The target was 8-oxo-dGTP diphosphatase from Gammaproteobacteria.

Target sequence: MSRHAFNGAKLALLCAEQILVYQRDDKPDIPWPALWDLPGGGREDDETPERCALRELEEEFGLVLDEARLTWGRCYPPRQPGYLPSWLFAGQLHPAEIAAIRFGDEGQHWQLMSIVDFLAHPQAVPHLQARLRDYLGEREESGPASLNPG

Starting minibinder: SEEERRAAREQLYALMRQGNWQVLTDYIASFALPEELAALRDFGFDDFEGDSPAGVAAYRLFLALALAIIDRALAQ

Backbone model:
């Protein structure tokens, strides 16, 4: 299945005007050391992109979400031949789920950050800022033309 | 000199920890030949996923290129 041919998956999990983020470990041999990142990670075994993102969410934040909670998703092709695509999914969190977070050992800390602050943050992972803008733009444009063609 | 190469490598690692990729890429570019600069710009991959194998591999190729540029530029 072409959906199993991917590198990794990330989650834009929103609660009101905020987004769930974490600060990456400060290690020189990993990408984006110490930058603000979204939950998610690399594919393991033959999982789907959704199961990859949700498995990483459970491992890192202790949160278990049904796949139906991911109401938007987009595949991003690699820029270089021979590499695999990656995914961004979006969904909503309830306050009770946020209160239940148990942060794991990967990463320094987590927080809810305002969406505006994340998008403008000088130390947030830049391609994730760009991809979040794609989601927010489509959310605003999801309108009557897409459902009632006539 | 070897001292200059060591100092440049240490600076490279320090910039990686600051998370300012523009400053990092500008620093590497200051050593680069035109063809190296073109190759460096081809690493504008923004699909690095935290611990994803492909993302780590891309990052390590970028790092290897950066170190090679520095070593070549400061070879004498």

All structures and effects on binding described here were computed predictions, presumably reasonable guesses, and none was measured.

With D46→K/R60→E, predicted binding went down relative to the starting design. Binder loop residue D46 had formed a salt bridge with target R79, while R60, in helix 4, had grazed target D29. The mutant could not be placed reliably, so its contacts were unknown. Each swap would put like charges near each other, which made repulsion a plausible cause, but their effects could not be separated.

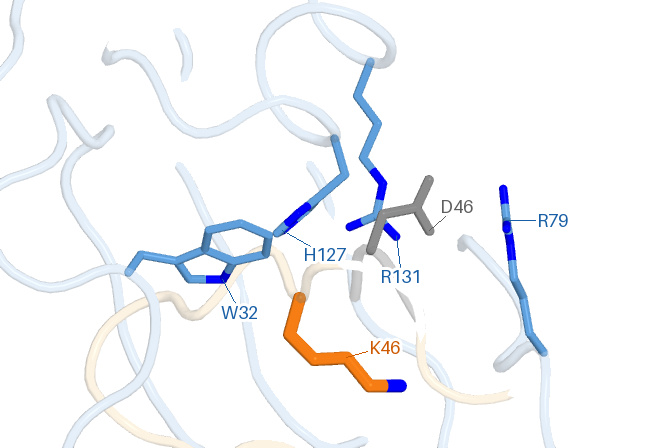
D46→K overlaid on the earlier pose, with the old side chain gray, the new one orange and target W32, R79, H127 and R131 blue. Here and below, any dashes link polar atoms that lie close in one sampled model; the text follows the consensus of the predictions, so the two can differ.

In the R17→D/D51→N mutant, predicted recognition of the target was far poorer. Binder R17, in helix 1, had only brushed target D26, P33 and A34, and loop residue D51 had just reached target G42. No dependable pose emerged for the mutant. An aspartate near target D26 may have been repelled, but such faint contacts did not explain so large a loss.

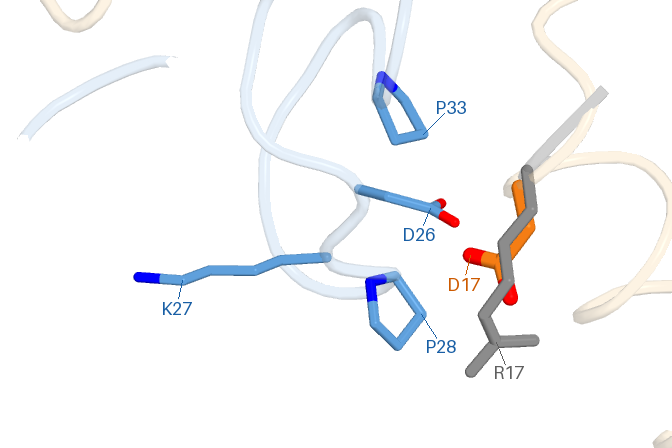
R17→D overlaid on the earlier pose, with target D26, K27, P28 and P33.

Modeling suggested that F48→L had little effect on recognition of the target. The phenylalanine in the binder's loop had rested against target P31. Leucine found no lasting partner, and binder W21 also lost its contact with target W32. Neither contact seemed essential in the starting design, which remained the current lead.

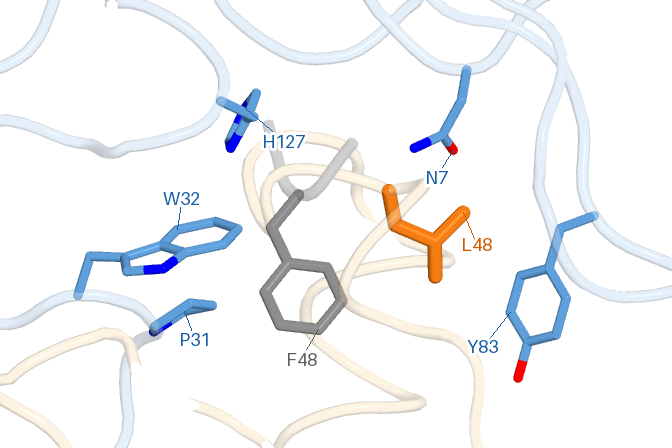
F48→L, with target N7, P31, W32, Y83 and H127.

The D47→R/A54→V mutant was expected to bind about as well as the current lead. Binder loop residue D47 had made glancing contact with target P78, H127 and R131, and arginine skimmed target Y83 instead. In helix 4, valine lost the light touch that A54 had made on that tyrosine, and binder E49 stopped packing against target S86. Both swapped positions were loosely engaged, which may explain why even a charge reversal was tolerated. Neither swap was kept.

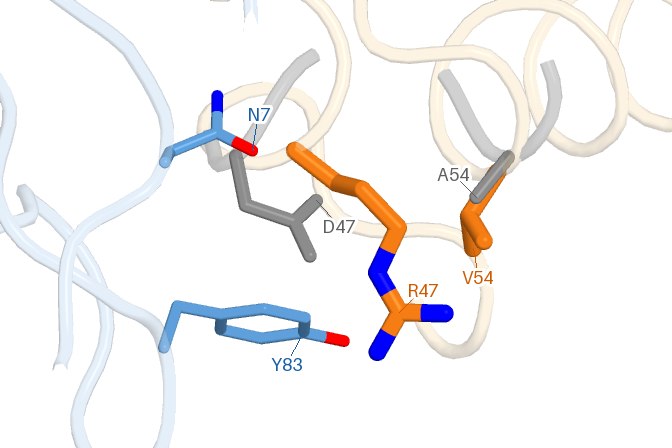
D47→R/A54→V beside target N7 and Y83, with the old binder overlaid on the new pose.

Modeling suggested that, upon A54→Q, the binder gained a great deal of affinity. Where alanine had hardly reached target Y83, glutamine lay against target N7 and Y83 and hydrogen-bonded to the backbone of L84. Its length and amide tip probably anchored helix 4 there. Other contacts shifted too: binder D42 gained a backbone hydrogen bond to target Q80 and binder F45 settled against target W32 and P126, while binder W21, F48 and E49 lost packing. This mutant became the current lead.

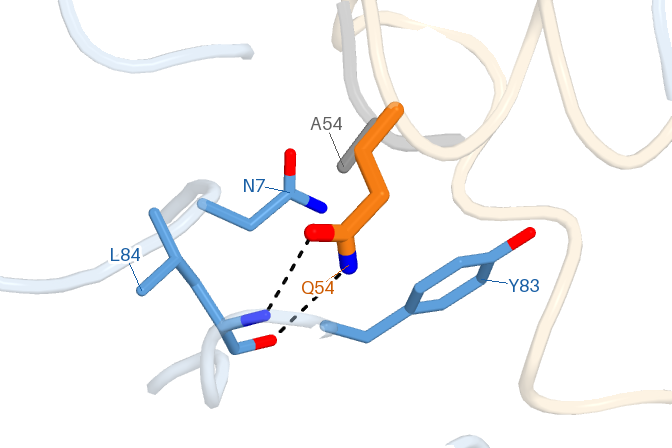
A54→Q, with target N7, Y83 and L84.

In terms of predicted binding, the Q54→E mutant was severely impaired. Glutamate only grazed target N7 and L84, losing the packing against Y83 and the hydrogen bond to the L84 backbone. Binder F45, D46 and D47 also lost contacts, although binder Y13 gained hydrogen bonds to the target backbone at D26 and K27. Glutamate has nearly the shape of glutamine but is charged and lacks its side-chain hydrogen-bond donor, so the site appeared to want the neutral amide.

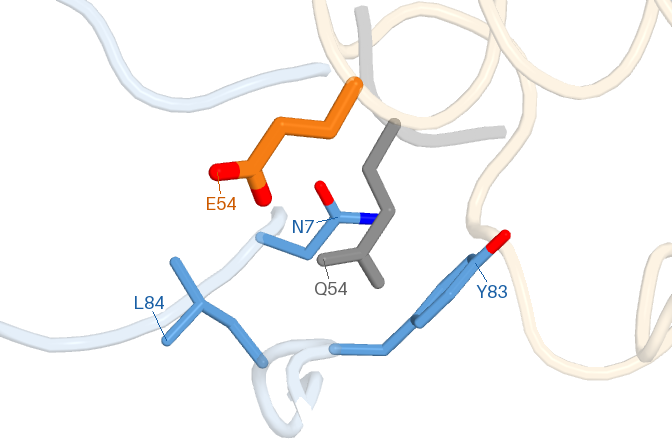
Q54→E, with target N7, Y83 and L84.

With G19→W, computed binding fell sharply. This glycine, in a binder loop after helix 1, had made a backbone-to-backbone hydrogen bond with target P122. Tryptophan exchanged it for packing against target W32, L35 and P126. The added hydrophobic contact did not compensate, perhaps because glycine allows a close approach and backbone angles that larger residues disfavor.

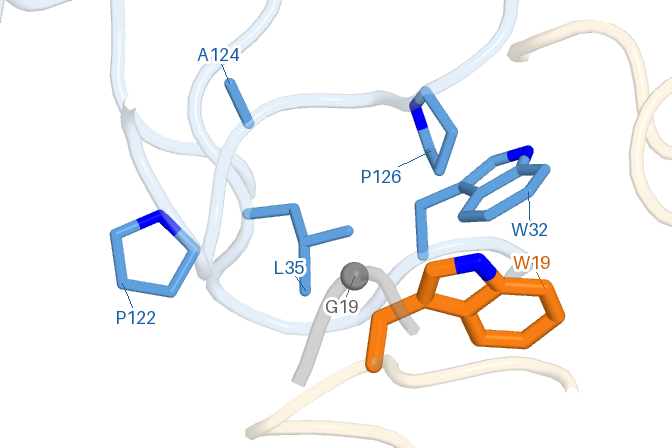
G19→W, with target W32, L35, P122, A124 and P126.

In the E49→H mutant, modeled recognition was much poorer. The glutamate in the binder's loop had hydrogen-bonded to target S86 and formed a salt bridge with target R131. Histidine made neither interaction and lay against target G8, K10, G41 and S86. Binder R17 also lost its packing against target D26, and binder D47 its hydrogen bond to target Q80. A mostly neutral ring seemed a poor substitute for a carboxylate in this polar site.

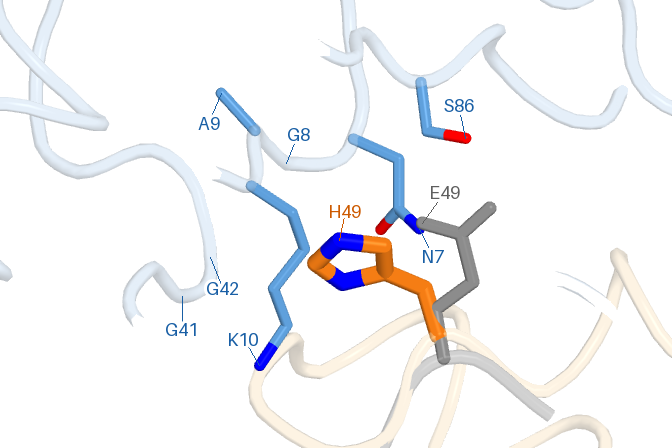
E49→H, with target residues including G8, K10, G41 and S86.

The model suggested that F45→Y left recognition essentially unaffected. At this binder loop position, either ring sat against target W32, P126 and H127, so the extra hydroxyl apparently added little. Binder D51 lost its salt bridge to target K10 and its hydrogen bond to target Y22, and traded a like-charge approach to target D37 for one to E106. The swap was not carried forward.

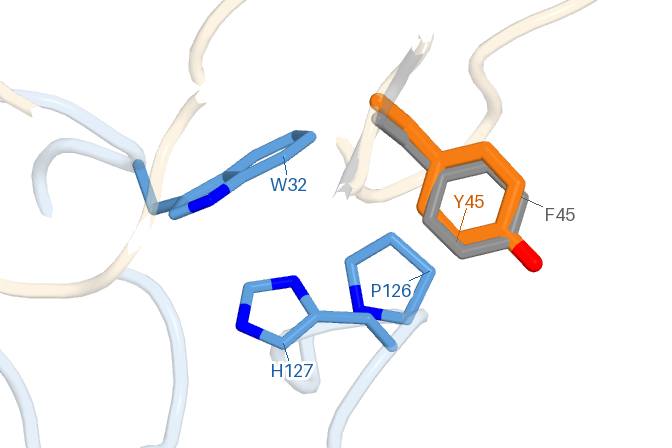
F45→Y, with target W32, P126 and H127.

The G19→Y mutant was predicted to bind far less avidly than the current lead. Tyrosine hydrogen-bonded to the backbone of target P33 and leaned on target L35 and Q123, but the glycine's backbone bond to target P122 disappeared. Binder R17 lost contacts with target D26 and Q123, and binder D46 its packing against target R79. As with tryptophan, fitting in a ring seemed to cost more than its new contacts repaid.

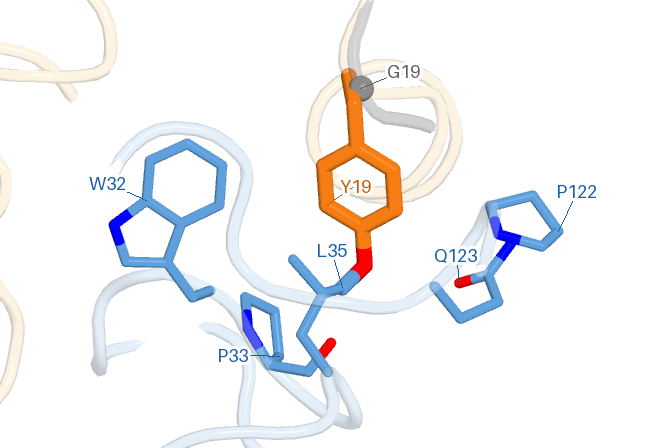
G19→Y beside target W32, P33, L35, P122 and Q123, with the old binder overlaid on the new pose.

Upon D42→R/F45→P, the binder gained affinity, according to the model. In helix 3, D42 had made backbone hydrogen bonds to target R79 and Q80, and arginine kept the one to Q80. Proline preserved the phenylalanine's packing against target W32 and P126, and met target H127 through a backbone hydrogen bond instead of packing. Binder D47 and E49 gained packing against target R79 and S86, respectively, while binder D51 lost its contacts with target K10, Y22 and D37. Proline may have stiffened the loop in a useful shape, but neither swap was tested alone. Both went into the current lead.

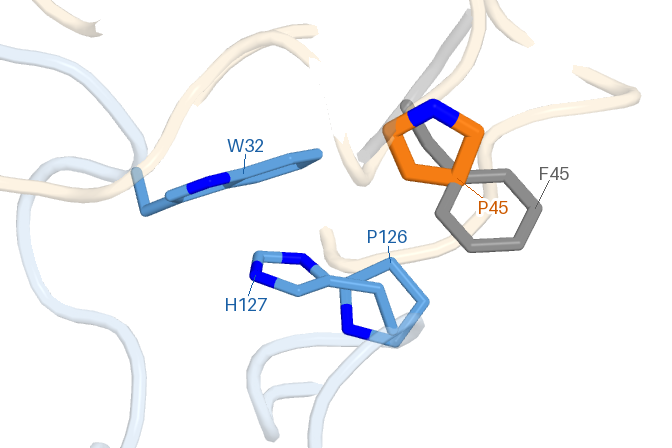
F45→P, with target W32, P126 and H127.

Binding-wise, the G55→L/Y59→T mutant was predicted to be greatly impaired. In binder helix 4, G55 had lain just within reach of target N7 and P31, and Y59 had covered target I30 and P31. The mutant gave no trustworthy pose to inspect. Leucine may have crowded the helix away from the target, threonine may have been too small to replace the ring, or both.

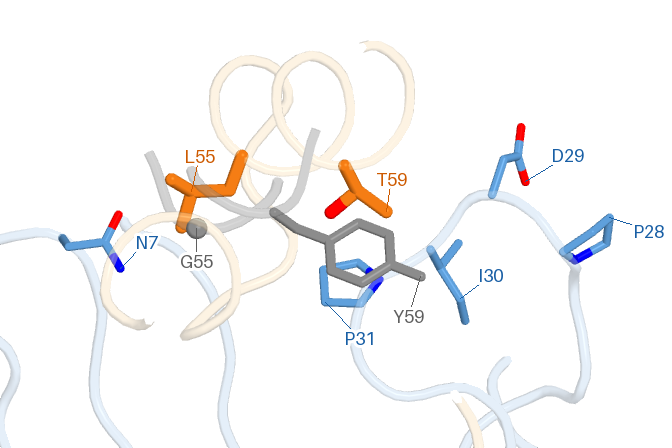
G55→L/Y59→T, with target N7, P28, D29, I30 and P31.

With D47→N/R60→N, modeled binding went down. In the current lead, binder D47 lay against target R79 and Q80, with a salt bridge to the former and a hydrogen bond to the latter. Asparagine kept the R79 packing and the Q80 hydrogen bond but lost the rest. Binder position 60 lost its light contact with target D29, and binder E49 its packing against target S86. Each swap removed a charge complementary to the target, so either could have been responsible.

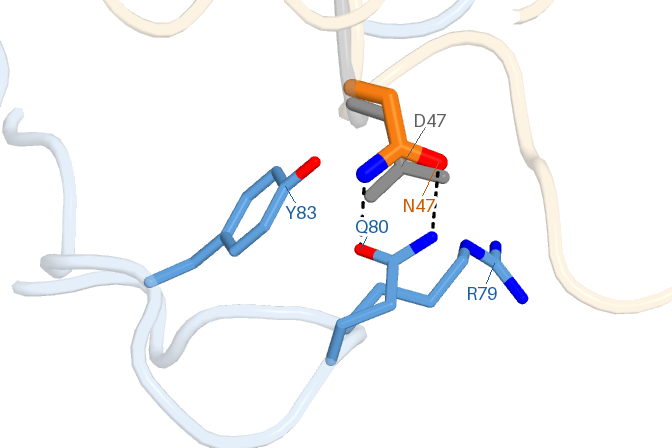
D47→N, with target R79, Q80 and Y83.

In the Y59→W mutant, predicted recognition was better. From binder helix 4, tyrosine had rested on target I30 and P31. Tryptophan spread along the target loop from D29 to P33 and hydrogen-bonded to the backbone of P28 and I30. Binder M16 gained packing against target P28 and P33, and binder F48 against target P31, though binder D47 lost its packing against target R79. The broader ring probably suited this proline-rich surface, and the mutant became the current lead.

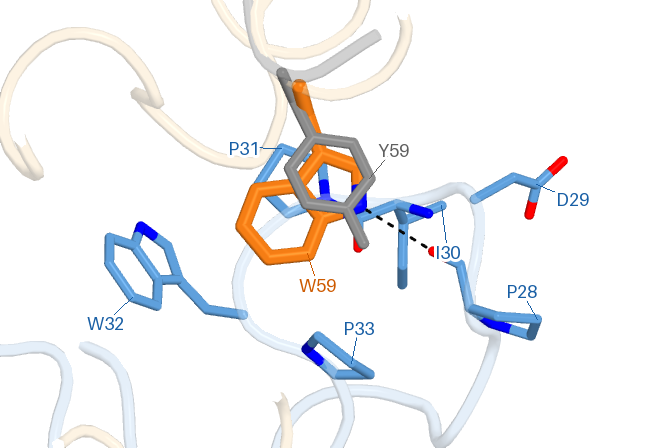
Y59→W, with the target loop from P28 to P33.

The model suggested that Q18→G/G19→L strongly hindered recognition. At the end of binder helix 1, position 18 made only faint contact with target L35, P122 and Q123, before and after. Leucine at binder position 19 still grazed target L35 and P122 but no longer A124 or P126. These small changes did not account for the loss. It fitted a need for glycine at position 19, although a new glycine at 18 could also have loosened the helix.

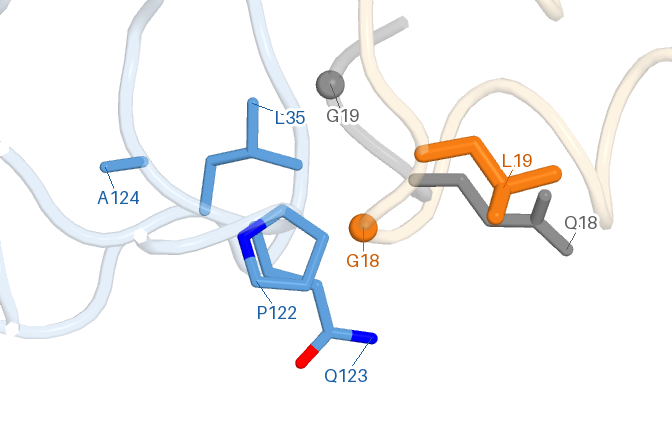
Q18→G/G19→L, with target L35, P122, Q123 and A124.

The E4→R/E49→D mutant was expected to bind about as avidly as the current lead. Position 4, in binder helix 1, had no persistent target contact with either side chain. Binder E49 had lain against target S86, hydrogen-bonded to H127 and formed a salt bridge with R131, whereas aspartate hydrogen-bonded to target N7, S86 and H127. Set beside the histidine result, this suggested that a hydrogen-bonding carboxylate mattered more than that particular salt bridge. Neither swap was kept.

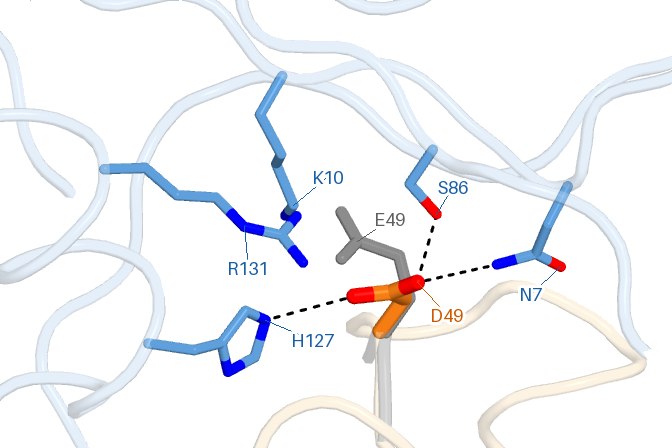
E49→D, with target N7, K10, S86, H127 and R131.

Modeling suggested that, upon F48→D, the binder lost much of its affinity. The loop phenylalanine had nestled against target P31 and W32, with a backbone hydrogen bond to W32. Aspartate instead met target P78 and formed a salt bridge with R131. Binder D47 took up contacts with target H127 as binder P45 and D46 lost theirs, and binder R42 lost its backbone bond to target Q80. The new charge seemed to draw the loop off a hydrophobic patch, whereas nonpolar leucine had been tolerated in the starting design.

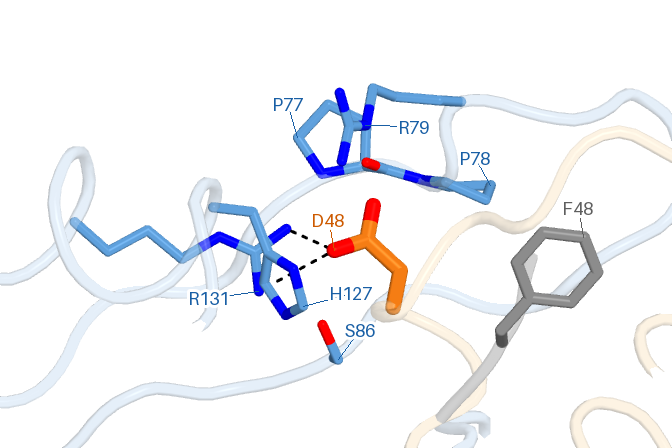
F48→D beside target P77, P78, R79, S86, H127 and R131, with the old binder overlaid on the new pose.

In computed binding, the R42→E/A58→E mutant was impaired. Binder position 42 kept its backbone hydrogen bonds to target R79 and Q80. In helix 4, E58 retained the alanine's packing against target Y83 and added a hydrogen bond to it. However, binder D46 lost its salt bridge to target R79, and binder D47 its packing against target Q80. Extra negative charge may have unsettled the binder's already acidic loop, but neither swap could be singled out, and both were dropped.

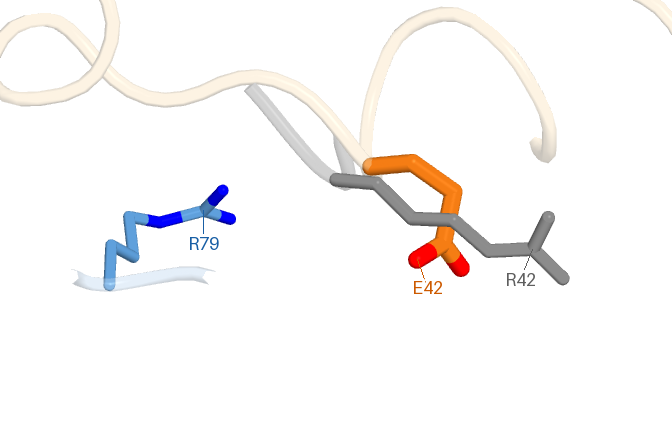
R42→E, with target R79.

The best design overall carried D42→R/F45→P/A54→Q/Y59→W. It was predicted to bind far better than the start, with a confidently modeled interface.

Final sequence: SEEERRAAREQLYALMRQGNWQVLTDYIASFALPEELAALRRFGPDDFEGDSPQGVAAWRLFLALALAIIDRALAQ

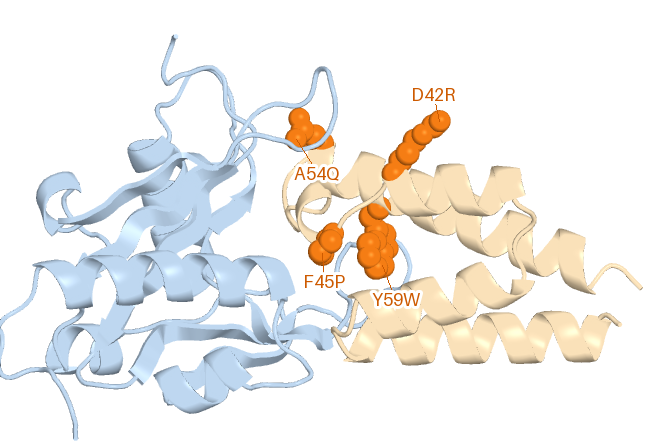
The whole final complex, with the target pale blue, the binder pale orange and the side chains that differ from the start as orange spheres.

The predictions favored a binder whose helix 4 engaged both the target's Y83 region and its P28 to P33 loop. The clearest preferences were for glutamine at 54, reaching target N7, Y83 and the L84 backbone, and tryptophan at 59, lying along that loop. Binder Y13, M16 and V56 added packing there, and binder R17 and R60 paired with target D26 and D29, although none of these was varied alone.

In the binder's loop before helix 4, the predictions favored nonpolar side chains at 45 and 48, against target W32 and nearby prolines. Proline at 45 was favored together with arginine at 42. Position 49 appeared to need an acid, short or long. Aspartates at 46 and 47 complemented target R79, though the evidence came from paired swaps and arginine at 47 had been tolerated in the starting design.

The predictions argued against replacing binder G19 with a bulky residue, putting an acid at 48 or 54, or putting histidine at 49. Less conclusively, they disfavored removing R17 or R60, enlarging 55 while shrinking 59, and adding acids at 42 and 58 together. New contacts alone were a poor guide, since several swaps made them while displacing existing ones and lowered predicted binding.